Refining a minibinder against nucleoside-diphosphate kinase

This site on nucleoside-diphosphate kinase from Nitrobacteraceae mixes hydrophobic side chains with charged ones across helices, a loop and a strand. A binder has to cover the oily groups while compensating any polar group that it cuts off from water.

Target sequence: MISHLDPRLPPIAVKASEIDLLWNVAEHGSCVEPRASAFLKNEIGRAEILLEPRVLRGLVMMNCRVSFRDVGSSEEMTVELVFPEAANEAAGRISVLSPLGASLLGMSVGQAIQFADERGVRRTIVVTAAIPLSRS

Starting minibinder, 75 residues: SNFFTDEQYEEYKRFARENGLEEVLELIEEAERADEEAAAAAGEPGGEAEERRARRLYYVVKSALRKAGIRLENQ

Here is the predicted structure of the unmutated complex.
């Protein structure tokens, strides 16, 4: 998990309409996932806040299919970013309240982030696609 | 609870006025009112909604000020 106030984090954007839900997730997860909770609050606090309620392709939002490449291994993976109650590793749905999920939130295609995974191993990933799952 | 201090609200409003940032000034003023309303509603029915609105506006204002070139502290 990247430590609090790391100035090397990429600029990110978060929809204003998602702030309340994301904050609630971090609050309710603070006992079980204290590091991910703190990191998520930090990401909300530093994000560019997008006021218009529009779907943005290339921006990682909640309920978005995200493709990314691990820089070290060159391996590409695709996941769906979801709220914790919808998480299902076998189905490729990862919680925003996880090291990877919190790191992906708000990134745009082409951006890179370095983070520490659940095992403490530092990884660098680059977002290669972000597609909203239209369910309206 | 106050998200920005009173000094910060006055500083940011002054900055926005001096730089002709009318939309930013309106956001700061709205955030200040929401912060005051949340403090007044603490412990009452609907107080959680006021707190959520104040928090949302706080992050919106932080974002707008950062885009305008102000360096911000604390979350």
């Amino acid at each position: 998990m990247i430590s609090h106030l790391d100035p090397r984090l990429p600029p990110i954007a978060v929809k204003a309409s998602e702030i309340d839900l994301l904050w609630n997730v971090a609050e309710h997860g603070s006992c079980v996932e204290p590091r991910a909770s703190a990191f998520l609050k930090n990401e909300i606090g530093r994000a560019e806040i997008l006021l218009e309620p529009r779907v943005l392709r290339g921006l990682v939002m909640m309920n978005c299919r995200v493709s990314f490449r691990d820089v070290g291994s060159s391996e590409e993976m695709t996941v769906e970013l979801v709220f914790p109650e919808a998480a299902n590793e076998a189905a490729g749905r990862i919680s925003v309240l996880s090291p990877l999920g919190a790191s992906l939130l708000g990134m745009s295609v082409g951006q890179a982030i370095q983070f520490a995974d659940e095992r403490g191993v530092r990884r660098t990933i680059v977002v290669t696609a972000a597609i909203p799952l239209s369910r309206s | 609870s106050n998200f920005f201090t009173d000094e910060q609200y006055e500083e940011y409003k002054r900055f926005a006025r001096e730089n002709g940032l009318e939309e930013v000034l309106e956001l700061i003023e709205e955030a200040e009112r929401a912060d005051e309303e949340a403090a007044a509603a603490a412990g009452e029915p609907g107080g959680e909604a006021e707190e959520r609105r104040a928090r949302r506006l706080y992050y919106v204002v932080k974002s707008a000020l950062r885009k305008a070139g102000i360096r911000l502290e604390n979350q």

All structures and binding effects here are computed predictions, not experimental findings. Target residues are always labelled as such, and all others belong to the binder.

The starting design lays helix 3 across the site. It meets target I19, D20, W23, I44, G45 and R46 in helices, target E48 and I49 in a strand, and target L51 in a loop. Each round begins from the best design so far.

1. P45E changes a loop residue with no steady target contact, and K62M replaces a helix 3 lysine that hydrogen-bonds to the backbone of target G45. The resulting complex is predicted to be less tight than the starting one, so both are dropped. E45 makes no lasting contact, M62 only grazes target G45, and the salt bridge to target D20 passes from R56 to R55. Methionine's side chain cannot donate a hydrogen bond, which may contribute.

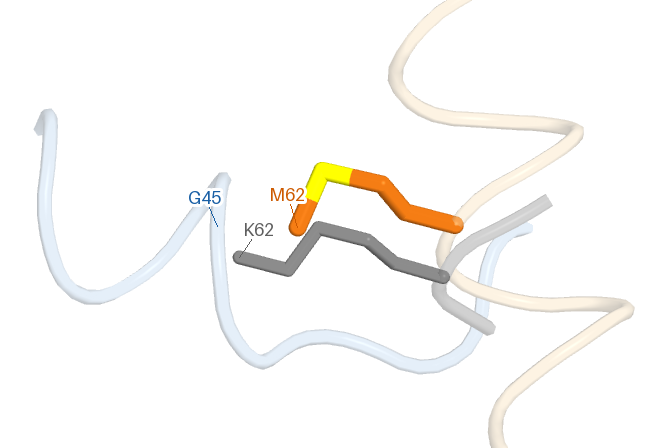
K62M beside target G45, with the old side chain in gray, the new one in orange and the target residue in blue. In every panel, a dashed line is a polar contact in that particular model; the text goes by what most predictions agree on, which may be fewer bonds.

2. S63E and K67V both alter helix 3. S63 rests against target E48 and I49 and hydrogen-bonds to the latter's backbone, while K67 forms a salt bridge with target E48. This variant is predicted to bind far less tightly and is discarded. It cannot be placed reliably on the target. Adding a negative charge near target E48 while removing a positive partner is a plausible cause.

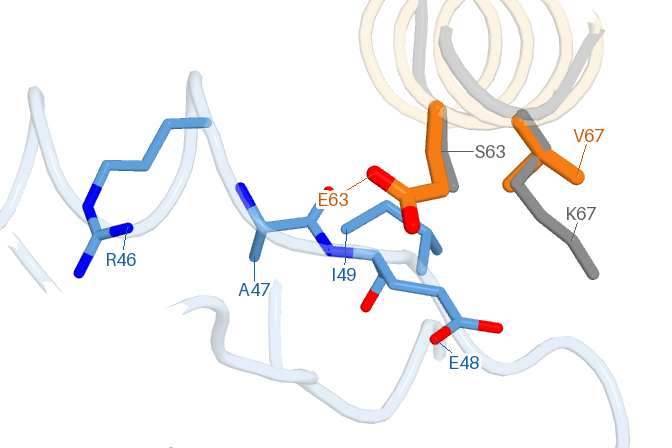
S63E and K67V laid onto the earlier pose, with target R46, A47, E48 and I49.

3. N2M changes a loop residue without steady contact, and V60I enlarges a helix 3 residue that touches target L51. The predicted outlook is positive, and both substitutions enter the best design so far. I60 reaches target I49 as well as target L51, while M2 gains no partner. The extra carbon probably fills hydrophobic space, although this round cannot divide the credit.

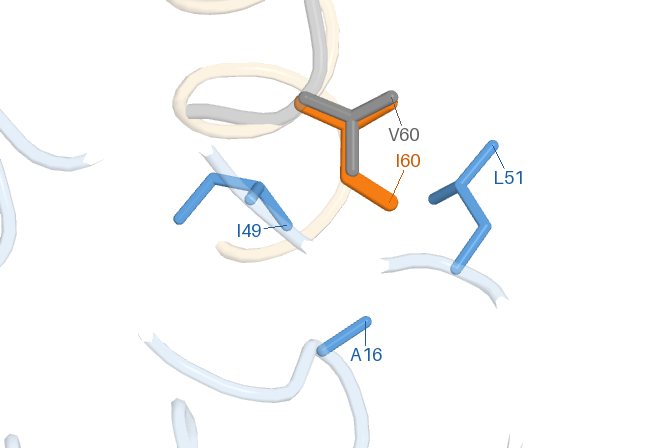
V60I with target A16, I49 and L51.

4. R56E reverses the charge of the helix 3 residue paired with target D20, and I70W enlarges a loop residue with no steady contact. Carrying both, the design is expected to be a weaker binder, and neither is kept. The pose shifts, E56 only brushes target A16, I19 and D20, and W70 grazes target M1. R52 and R55 now pair with target D20, perhaps partly offsetting repulsion between the two acids.

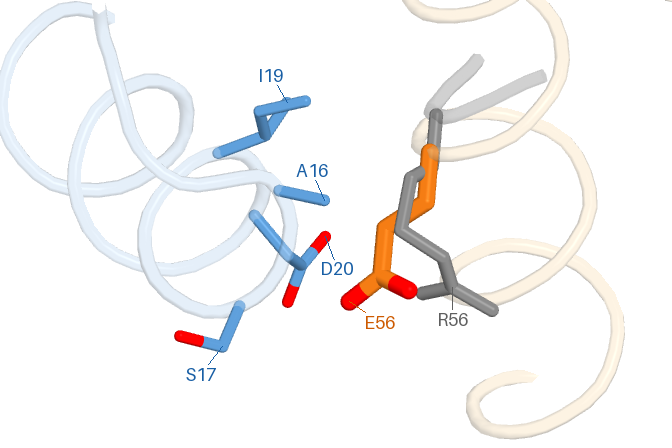
R56E with target A16, S17, I19 and D20.

5. Y59F removes the hydroxyl from a helix 3 ring that lies against target I19, W23, I44 and G45. The prediction is an improvement, and F59 is carried forward. The ring keeps the same neighbors, so no new contact explains the gain. This largely nonpolar patch probably prefers a ring that can be buried without stripping water from a hydroxyl.

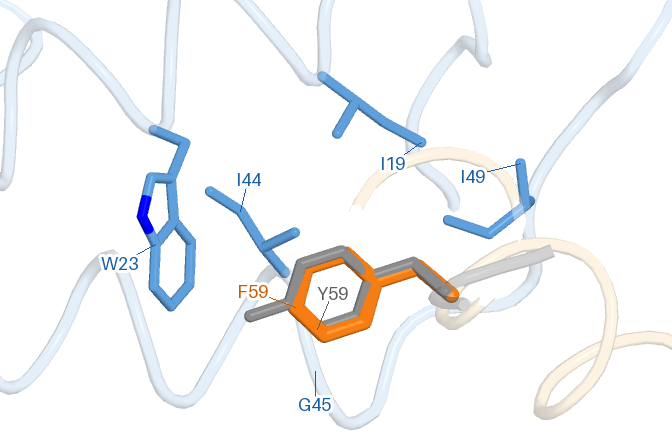
Y59F with target I19, W23, I44, G45 and I49.

6. In helix 3, I60V shortens the residue touching target I49 and L51, and K67E reverses the charge paired with target E48. The modelled complex is far less tight than that of the best design so far, so both are rejected. V60 retains both neighbors, but E67 puts a negative charge close to target E48. Repulsion is the likelier cause, though it is not isolated, and added hydrogen bonds from R66 to the target backbone do not make up the loss.

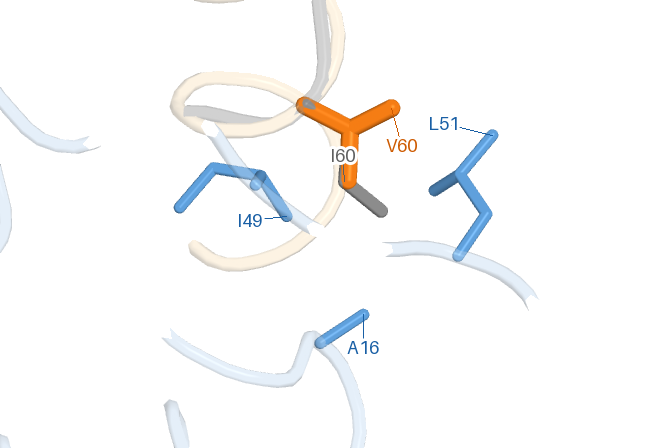
I60V with target A16, I49 and L51.

7. L27Y puts an aromatic ring in helix 2, where leucine has no steady target contact. The variant is predicted to bind far less tightly, and L27 stays. Y27 reaches target L51, and other contacts appear, including one between M2 and target W23. These gains do not explain the loss. Tyrosine may disturb the way the binder's own helices fit together.

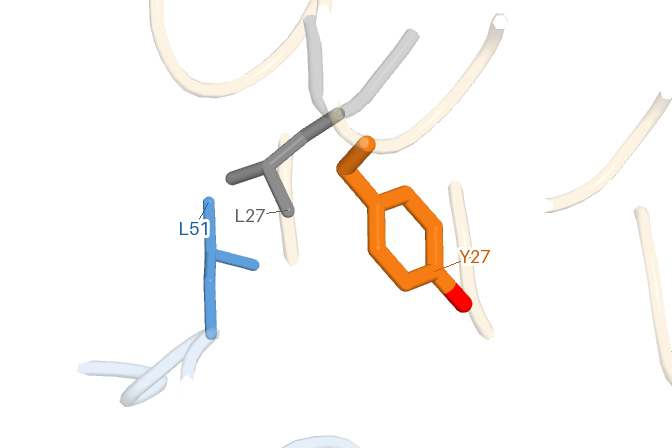
L27Y with target L51, the old binder laid onto the new pose.

8. F59D swaps the helix 3 ring covering target I19, W23, I44 and G45 for a short acid. The computed outlook is strongly negative, and F59 is retained. No dependable binding pose emerges. Aspartate probably both leaves the hydrophobic patch uncovered and brings a charge that is costly to bury.

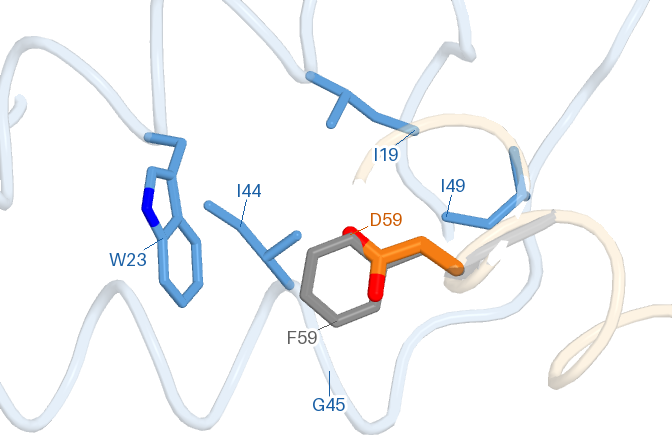
F59D laid onto the earlier pose, with target I19, W23, I44, G45 and I49.

9. R52A trims a helix 3 arginine that now only grazes target D20, and I70V shortens a loop residue without steady contact. With these substitutions the design is expected to be a stronger binder, and it becomes the best design so far. A52 remains marginal to target D20, V70 gains no partner, and R66 stops leaning on target R46. The contacts offer no clear reason for the gain, but the long side chain at position 52 appears dispensable.

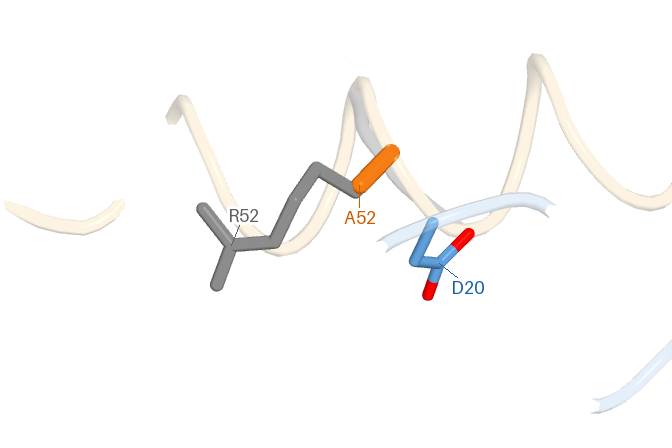
R52A with target D20.

10. L27Y is tried on the updated design, where the helix 2 leucine still lacks a steady target contact. The prediction is a large setback, and the substitution is dropped. This time Y27 has no lasting contact either, and R56 loses its hold on target D20, which pairs with R55 instead. That suggests an indirect effect, passed from helix 2 to the binding helix.

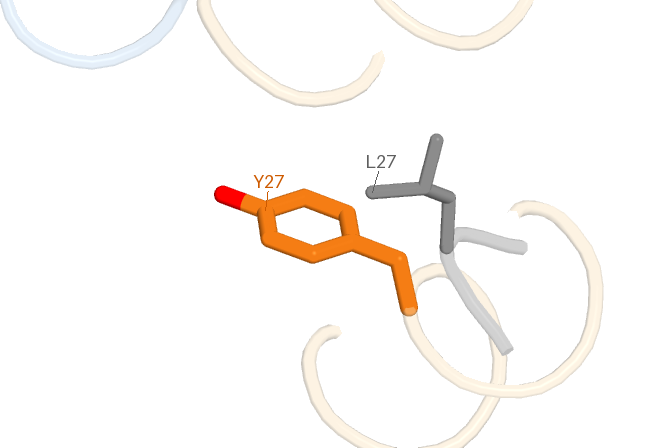
L27Y, the old binder laid onto the new pose, with no target residue near enough to draw.

11. T5S in a loop accompanies L27Y in helix 2, and neither original residue steadily touches the target. The complex is predicted to be far less tight, so neither is adopted. Y27 meets target L51, while S5 gains no partner. R56 again yields target D20 to R55, and S63 loses contact with target E48. Serine seems not to relieve whatever strain the tyrosine introduces.

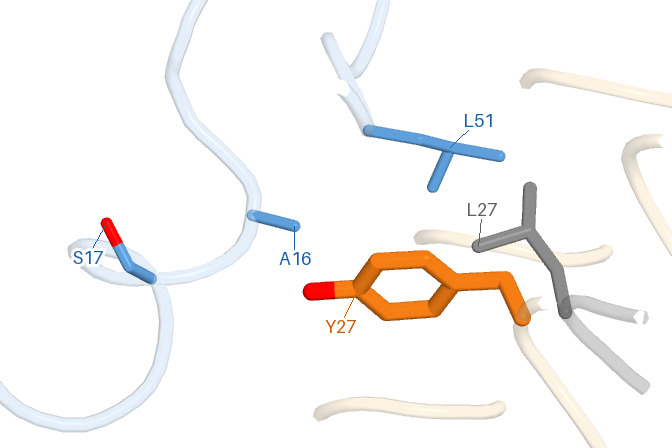
L27Y with target A16, S17 and L51, the old binder laid onto the new pose.

12. L27Y and I28V change adjacent helix 2 residues, both without steady target contact. This variant is computed to bind far less tightly and is set aside. Y27 touches target L51, V28 finds no partner, and F59 and R66 gain contacts, but R56 no longer lies snugly against target D20. If crowding around tyrosine is the problem, a smaller neighbor does not appear to solve it.

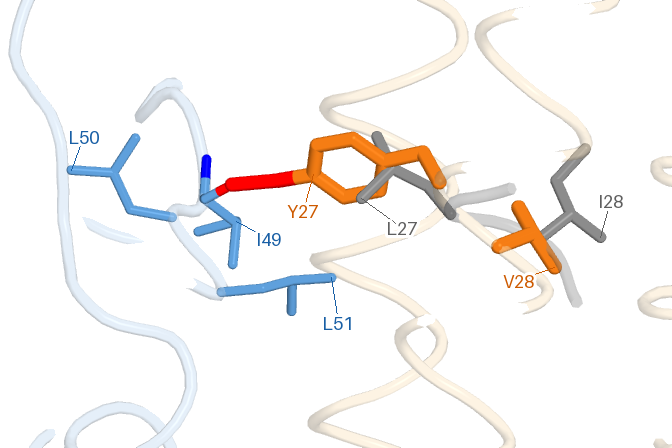
L27Y and I28V with target I49, L50 and L51, the old binder laid onto the new pose.

13. L27Y is paired with E36R, a charge reversal further along helix 2. Neither original residue has a steady target contact. The predicted outlook is neutral, and the best design so far stands. Y27 rests on target L51, R66 regains its contact with target R46, and R56 keeps its salt bridge. Comparison with round 10 suggests that E36R offsets the cost of tyrosine. R36 has no lasting target contact, so the effect may arise within the binder or through longer-range electrostatics.

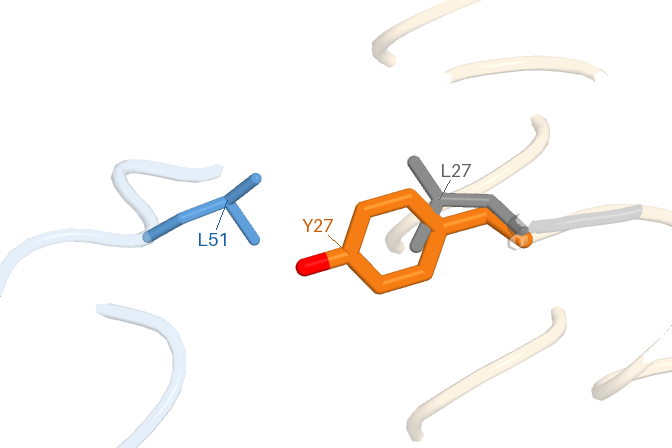
L27Y with target L51.

14. In helix 3, R55F replaces an arginine lying against target W23, and K62R replaces a lysine that now just brushes target G45. Carrying both, the design is expected to be a far weaker binder, and both are dropped. The new residues keep those same contacts, but R56 no longer rests against target I19 and D20. A rigid ring may unsettle its neighbor, although K62R could share the responsibility.

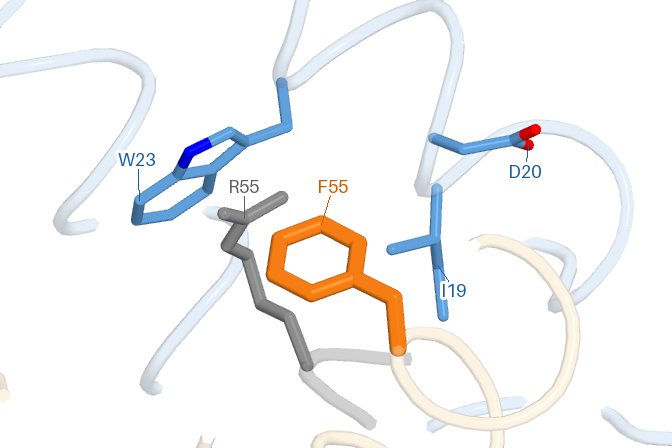
R55F with target I19, D20 and W23.

15. R56W and S63R put bulky groups on helix 3. R56 touches target I19 and pairs with target D20, while S63 sits against target E48 and bonds to the backbone of target I49. The prediction is a large setback, and neither is kept. The variant has no trustworthy pose. Tryptophan cannot form the salt bridge, and arginine is probably too large for the space serine occupies.

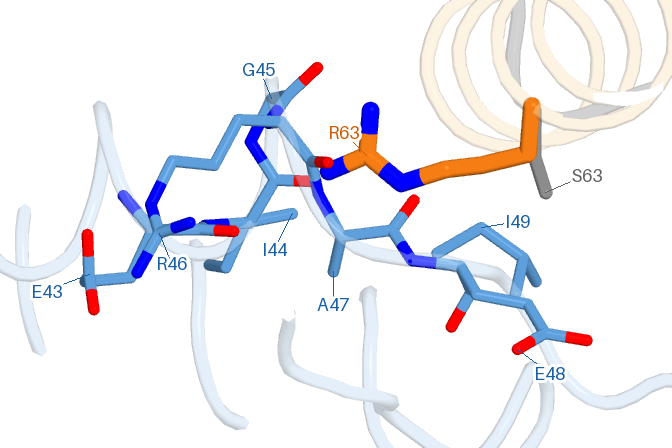
S63R laid onto the earlier pose, with target E43 through I49.

16. E26R reverses a charge in helix 2, at a position with no steady target contact. The complex is predicted to be about as tight as that of the best design so far, and E26 stays. R26 gains no partner and the interface contacts are unchanged, as would be expected for a side chain facing solvent.

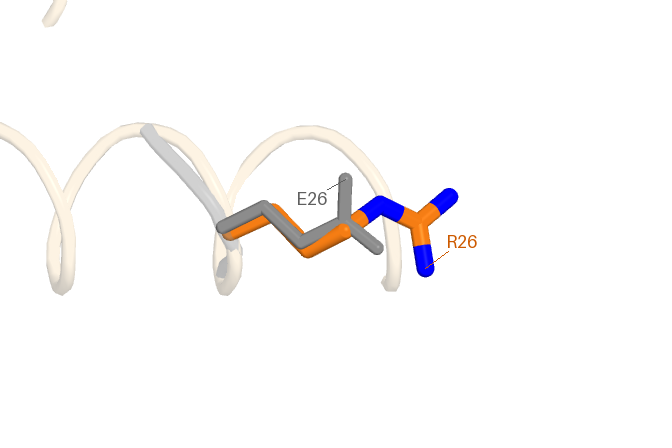
E26R, with no target residue near enough to draw.

17. R55K and R56I replace adjacent helix 3 arginines, the first touching target W23 and the second target I19 and D20. The variant is predicted to bind far less tightly and is rejected. Its position on the target is too uncertain to assign contacts. Isoleucine cannot pair with target D20, and lysine lacks the flat guanidinium group that can lie against a tryptophan, so either substitution may contribute.

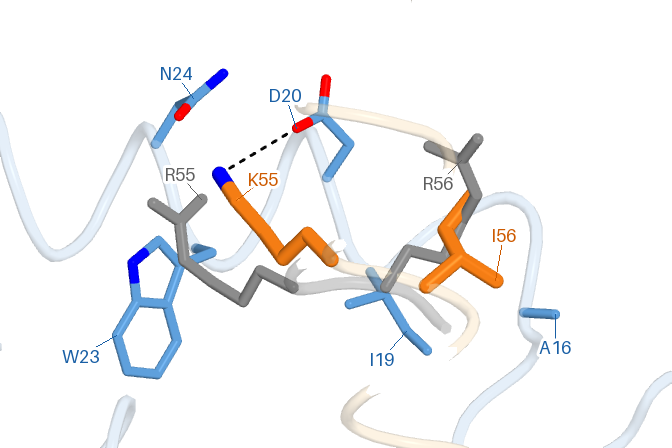
R55K and R56I laid onto the earlier pose, with target A16, I19, D20, W23 and N24.

The best design overall carries N2M, R52A, Y59F, V60I and I70V. It is predicted to bind far better than the start, and its interface is modelled with confidence.

Final sequence: SMFFTDEQYEEYKRFARENGLEEVLELIEEAERADEEAAAAAGEPGGEAEEARARRLYFIVKSALRKAGVRLENQ

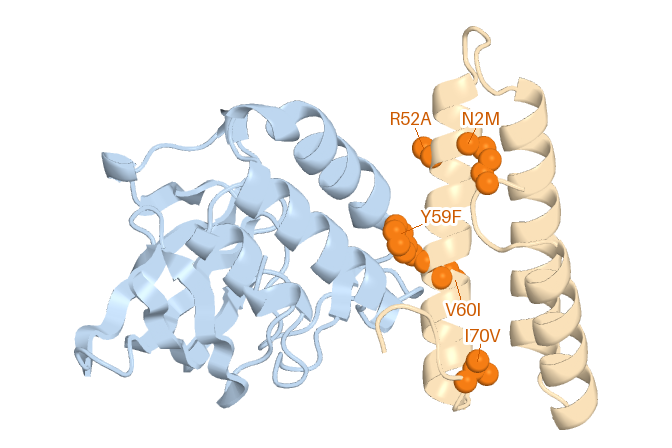
The final complex, with the target in pale blue, the binder in pale orange and the side chains that differ from the start as orange spheres.

For this target, the predictions favor a helix with a hydrophobic center and positive charges on either side. Position 59 suits a nonpolar aromatic ring over target I19, W23, I44 and G45, and position 60 a branched hydrophobic residue against target I49 and L51. On one side, R55 lies against target W23 and R56 pairs with target D20. On the other, a small S63 hydrogen-bonds to the backbone of target I49, R66 does the same with target G45, and K67 pairs with target E48.

The predictions disfavor an acid at position 59 and, unless E36R accompanies it, tyrosine at position 27. On the less direct evidence of paired substitutions, they also argue against acids facing target D20 or E48, large residues at position 63, and replacing R55 or R56.